# Fitting a minibinder to a Porphyromonas adenylyltransferase

An arginine on one of the target's helices stands out at this site: two leucines, two aspartates and a stretch of binder backbone all meet it. The target is a probable nicotinate-nucleotide adenylyltransferase from Porphyromonas, and the binder has 78 residues, with a long opening loop and two helices. All structures and binding effects here come from computation, not measurement.

Target sequence: MAKHIVLFSGSFNPMHIGHLCLANYVAELHPDVDEVWLMVTPANPFKSHTHLLDEDFRVRWASHQIGKHPKLKVSTIELSLPRPSYTFHTLKHLREQYPDYKFTLLMGMDSLETLPRWYEGERLIKDENILIYPRLGHDVPRSLSPLPKNITVIDAPIFDISATEIRSLLLQGHHLPYFLNMEITHPLYIELIDQLKHQPL

Starting binder: GLKLDPDMIDEDQLKPEGRAIFERLFKKYTAKFEEDVARAKAESGSGSLTPAEINAIDEKYEQQMAEELMEKLDELDS

Here is the predicted structure of the unmutated complex.
Amino acid sequence: MAKHIVLFSGSFNPMHIGHLCLANYVAELHPDVDEVWLMVTPANPFKSHTHLLDEDFRVRWASHQIGKHPKLKVSTIELSLPRPSYTFHTLKHLREQYPDYKFTLLMGMDSLETLPRWYEGERLIKDENILIYPRLGHDVPRSLSPLPKNITVIDAPIFDISATEIRSLLLQGHHLPYFLNMEITHPLYIELIDQLKHQPL
Amino acid sequence: GLKLDPDMIDEDQLKPEGRAIFERLFKKYTAKFEEDVARAKAESGSGSLTPAEINAIDEKYEQQMAEELMEKLDELDS
Repeated sequence: MAKHIVLFSGSFNPMHIGHLCLANYVAELHPDVDEVWLMVTPANPFKSHTHLLDEDFRVRWASHQIGKHPKLKVSTIELSLPRPSYTFHTLKHLREQYPDYKFTLLMGMDSLETLPRWYEGERLIKDENILIYPRLGHDVPRSLSPLPKNITVIDAPIFDISATEIRSLLLQGHHLPYFLNMEITHPLYIELIDQLKHQPL
Repeated sequence: GLKLDPDMIDEDQLKPEGRAIFERLFKKYTAKFEEDVARAKAESGSGSLTPAEINAIDEKYEQQMAEELMEKLDELDS
């Protein structure tokens, strides 16, 4: 049997309990999953009220979050690939590097709404196994209803948690150790606050 | 909360013309957000806004941006 990897891409800016719980749910409770790879992407947020943490910090933070869980891995492969970080190209690269692995994409319902307009999105929809996690206020788009058999909405809990709101609350001086799964005295928590304070608005 | 979370937005996945639309709309709605924050601060007695007040402005423009983005992306398919 081929080793089955679920790819969960995101900026993880930073990873929070919602990301972690969702990855854990898929790794342990979705059938026939060997590992979930938390694929740290090069985030490309626009200036204004968005704060982007350093890529290496987002990796170190995520790595600490997953700890020693045997089925969770942090991957930096997308950080090493040419940009833009098209999922179609990432899969091609991963299959070249791991020819004996099976890959499945994990994305939110909000991403599914735009998937047909992604680079090679029609091929991804046709050819790839895709797991969709539910999001409040998002439903299967009409253009993809009924879903192809290779695309499945998983019955995971809805984790209505926003990294953007978390960063805003941290900048206001609130302590969020349980949203962040990190003790407020931990050096990584302190570094998180320091990076947020040094970012331009 | 924020339906169109910038950390989960797939703008890098979009075809070039779709990404250009996203970038244009993001600049547009960021400017509207900044204008509304500045106006609300000027109208406040303290010259500052609470987190709830800031979040309300942000949610308004996130919703408007999401709606306009989907409209513009749909137009590319016509």

Each step makes one swap in the template, meaning the best binder so far. Residues belong to the binder unless marked as the target's.

## Around the target's R117

Problem: Compared with the template, does L14G improve predicted binding?

Solution: No, predicted binding declines sharply. Loop residue L14 rests against target R117, and with glycine there the binder finds no reliable pose. Glycine removes that packing and probably loosens the loop, so leucine stays.

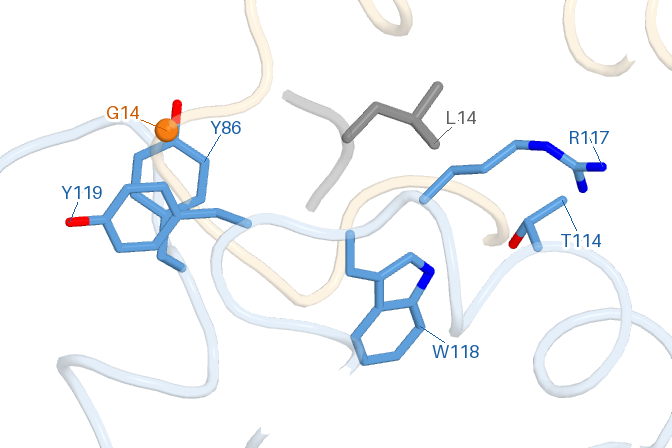
L14G laid onto the earlier pose, with the old side chain gray, the new residue orange, and target Y86, T114, R117, W118 and Y119 blue. In every panel, a dashed line is a polar contact in that particular model; the discussion ignores those that don't recur across predictions.

Problem: Is K15M predicted to bind worse than the template?

Solution: No, they are comparable, and K15 stays. Although the pose shifts, either loop residue forms a backbone-to-backbone hydrogen bond with target R117. That bond needs no particular side chain, which may explain the tolerance.

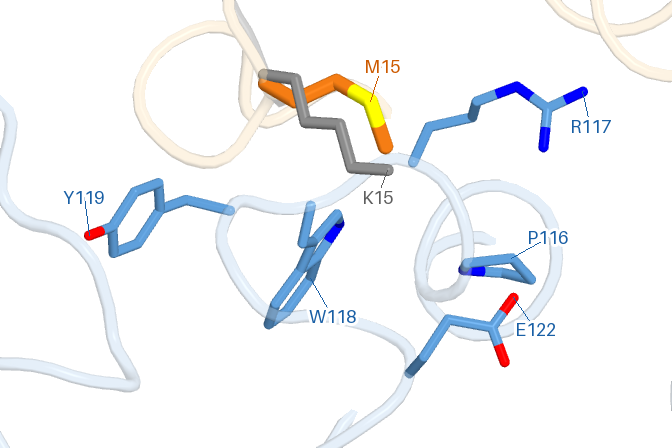
K15M beside target P116, R117, W118, Y119 and E122.

Problem: Does L73E weaken or strengthen the modelled association?

Solution: It weakens it, so L73 stays. This leucine in helix 2 lies against target R117, while the glutamate variant cannot be placed with confidence. An acid might seem a natural partner, but this position apparently prefers nonpolar packing, and D74 and D77 already pair with the arginine's charge.

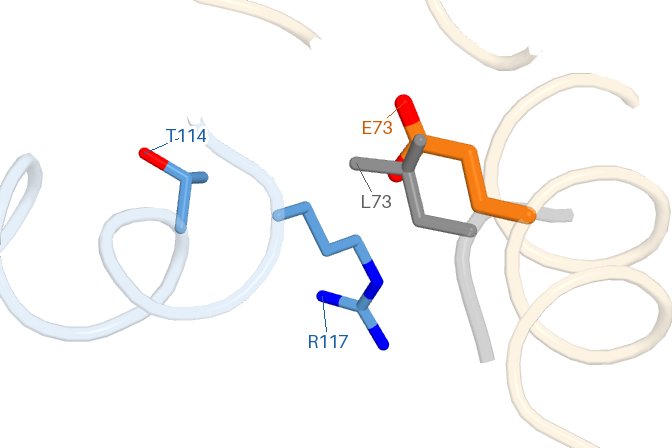
L73E near target T114 and R117.

## The helix flanks

Problem: Does E34K reduce the binder's predicted affinity?

Solution: No, it leaves it about as is. Neither residue holds a lasting target contact from this spot in helix 1, so reversing the charge probably matters little. M70 gains contact with target T114, but the swap is not kept.

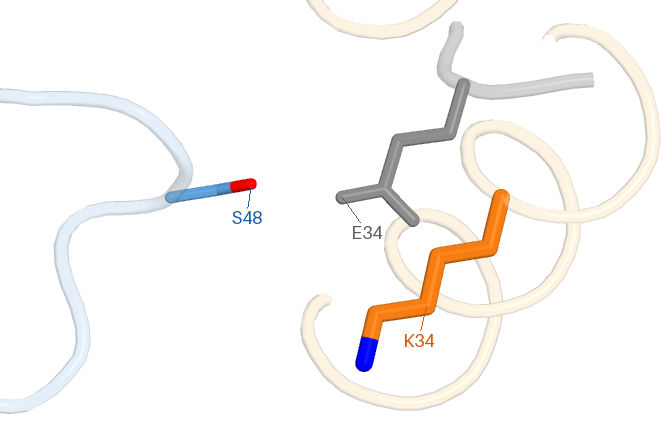
E34K with target S48.

Problem: Does the D58Y version have better computed binding than the template?

Solution: No, it is on a par, and D58 stays. In this pose, neither side chain steadily reaches the target from helix 2. A salt bridge appears between E11 and target K47, without evident benefit.

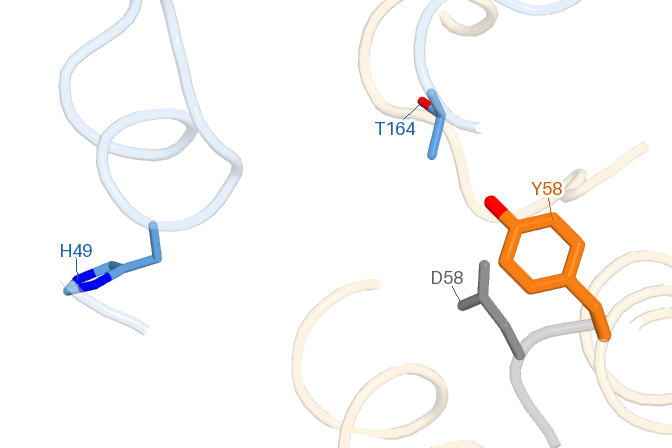
D58Y with target H49 and T164.

## The binder's N-terminus and the target's loops

Problem: Is L2K expected to bind worse than the template?

Solution: No, it is predicted to be far better, and it becomes the template. L2 leans on target T164, whereas K2 lies against target loop residues G137 and H138 in a shifted pose. D12 gains a salt bridge with target R83 and contact with target P84, and K15 meets target W118. The flexible, charged lysine may help by letting the whole loop settle differently.

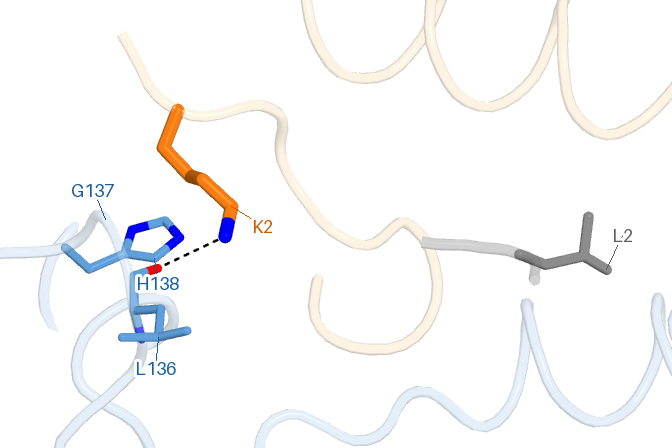
L2K, with the old binder laid onto the new pose, beside target L136, G137 and H138.

Problem: Does D58F weaken or strengthen the predicted association?

Solution: It does neither, so D58 stays. In the new template, D58 hydrogen-bonds to target S48, H49 and T50. Phenylalanine instead packs against target F46, T50 and H51, plausibly trading polar bonds for packing of similar worth.

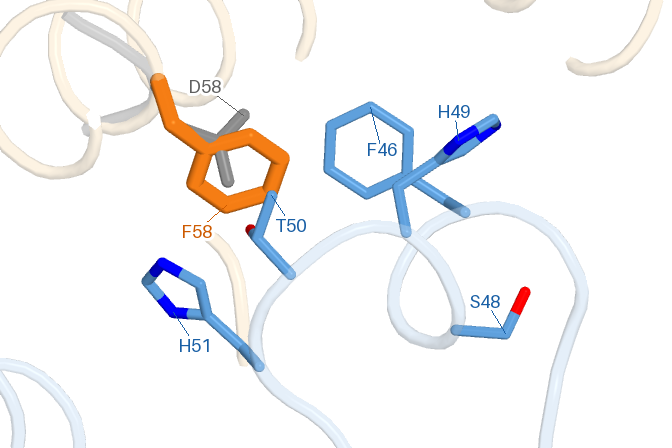
D58F among target F46, S48, H49, T50 and H51.

Problem: Does D5H reduce the computed affinity?

Solution: Yes, it reduces it, and D5 stays. This loop aspartate hydrogen-bonds to target S162 and T164, while histidine only rests against the threonine. The bridge from D12 to target R83 and the contact of K15 with target W118 also disappear. A compact, charged acceptor seems to suit this polar patch better than a ring.

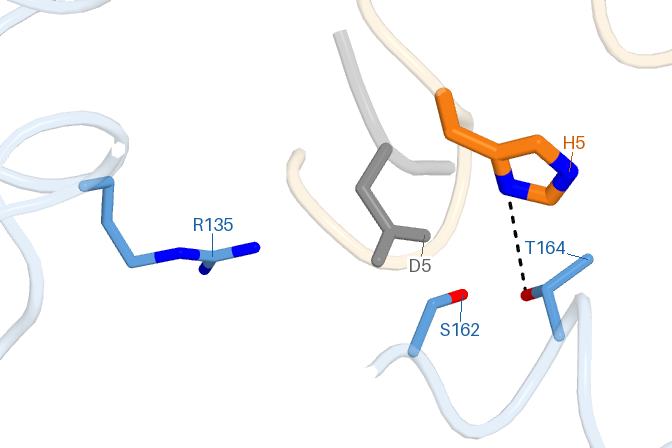
D5H near target R135, S162 and T164.

## The helices and the target's F46 loop

Problem: Against the template, does Y29A improve predicted binding?

Solution: No, it is on a par, and Y29 stays. Neither tyrosine nor alanine has a consistent target partner at this helix 1 position, so the ring appears to add little to the interface.

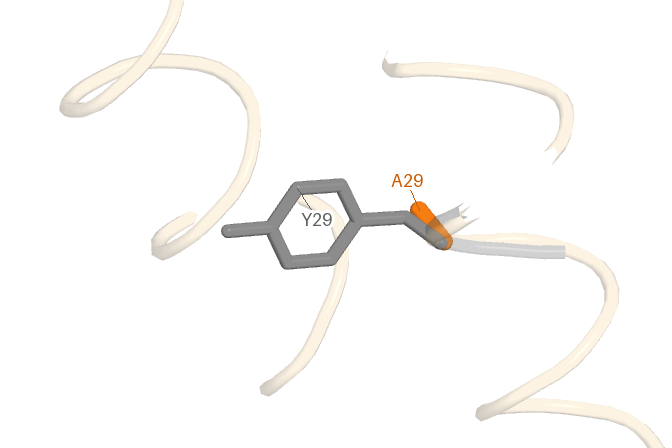
Y29A, with no target residue close enough to draw.

Problem: Is F22A worse than the template in modelled binding?

Solution: No, it is predicted to be better, and the template now carries L2K+F22A. Both residues touch target F46 from helix 1, but with alanine, E11 and R19 also reach that ring, and D10 hydrogen-bonds to target N44. The smaller side chain may leave room for a closer fit, outweighing the lost links from D12 to target R83 and from R19 to target Y86.

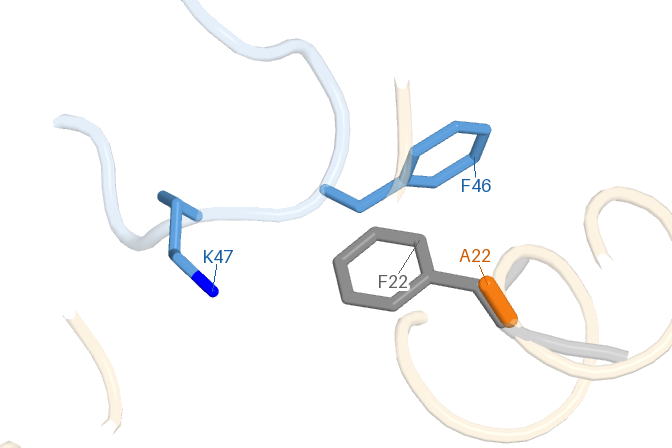
F22A beside target F46 and K47.

Problem: Does I9M weaken or strengthen the computed association?

Solution: It does neither, so I9 stays. Both loop residues hydrogen-bond to target K47 through their backbone, which likely makes the side chain secondary. Next door, D10 exchanges target N44 for target S111 and W118.

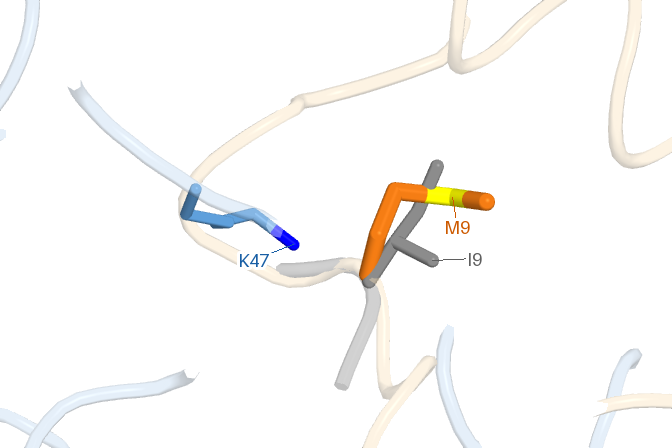
I9M beside target K47.

Problem: Does F26M reduce the expected affinity?

Solution: No, it leaves it much the same, and F26 stays. From helix 1, phenylalanine touches target F46 and K47, while methionine keeps only the first. A flexible nonpolar chain seems an adequate substitute for the ring.

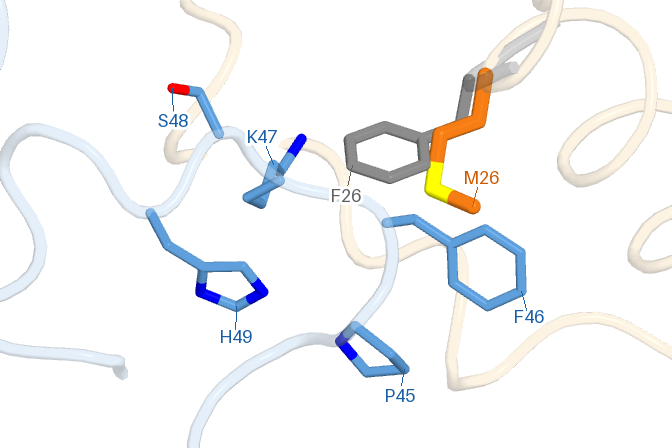
F26M along the target loop from P45 to H49.

Problem: Compared with the template, does M65K improve predicted binding?

Solution: Yes, predicted binding improves, and the swap joins the template. M65 in helix 2 only grazes target F46, whereas lysine donates a hydrogen bond to that residue's backbone, something a methionine side chain cannot do. Elsewhere, K2 gains contact with target L136 and a salt bridge with target D160, and the M8 backbone bonds to target S111, while D58 loses its bond to target T50. The benefit may therefore be partly indirect.

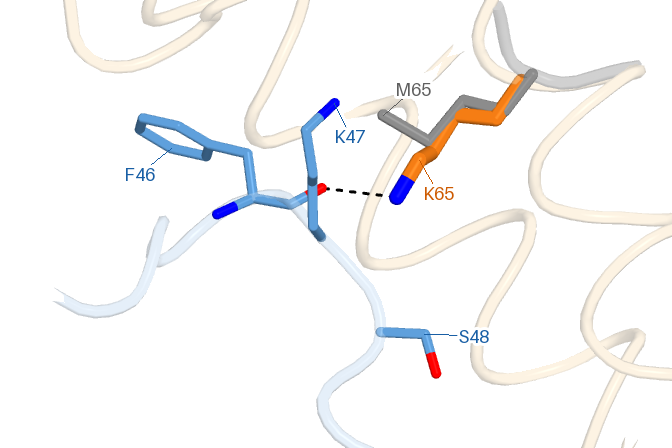
M65K beside target F46, K47 and S48.

## The rim of the interface

Problem: Is S46D predicted to bind worse than the template?

Solution: No, they are comparable, and S46 stays. In the loop between the binder's helices, neither residue keeps a target contact. K2 gives up target L136 and D160 for target H138, suggesting that its salt bridge is dispensable.

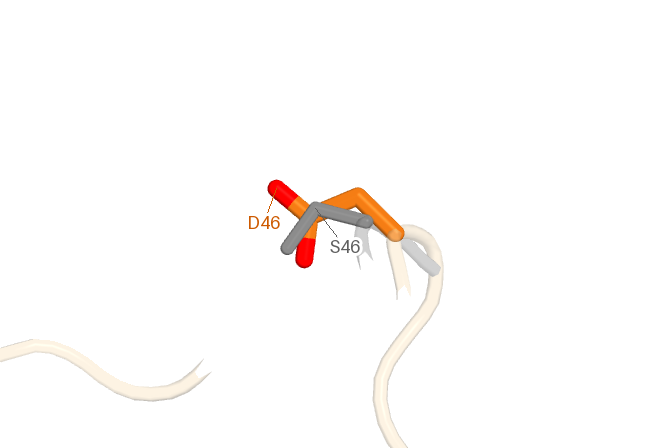
S46D, with no target residue near enough to show.

Problem: Does F33L weaken or strengthen the modelled association?

Solution: It does neither, so F33 stays. The helix 1 phenylalanine just brushes target T50. Leucine instead meets target L201, as do V37 and K41, but that residue ends the chain and may be too mobile to offer much grip.

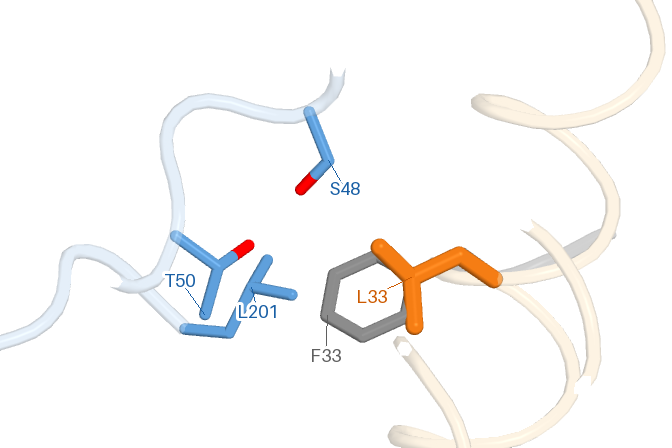
F33L with target S48, T50 and L201.

## What the target asks of a binder

The best design is L2K+F22A+M65K, predicted to bind far better than the start, with a confidently modelled interface.

Final binder: GKKLDPDMIDEDQLKPEGRAIAERLFKKYTAKFEEDVARAKAESGSGSLTPAEINAIDEKYEQQKAEELMEKLDELDS

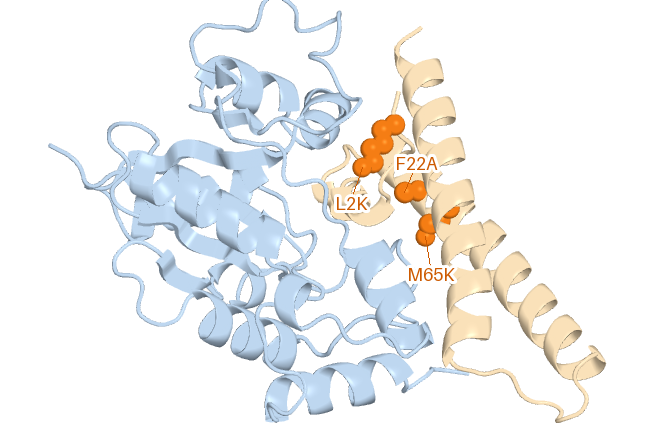
The final complex, target pale blue and binder pale orange, with the side chains of L2K+F22A+M65K as orange spheres.

Around target R117, the predictions favor leucines at binder positions 14 and 73 for packing. D74 and D77 pair with the arginine's charge, and Q13 hydrogen-bonds to target S85, T87 and Y119, although no swap tests these three binder residues. Near the N-terminus, the predictions favor lysine at position 2 and aspartate at position 5, which in the final design forms a salt bridge with target R135.

Around target F46, they favor a small side chain at binder position 22 and a long hydrogen-bond donor at 65, with either phenylalanine or methionine at 26. The backbone contacts at 9 and 15 tolerate methionine, and the swaps tried at 29, 33, 34, 46 and 58 make little difference. The predictions argue against glycine at 14, glutamate at 73 and histidine at 5.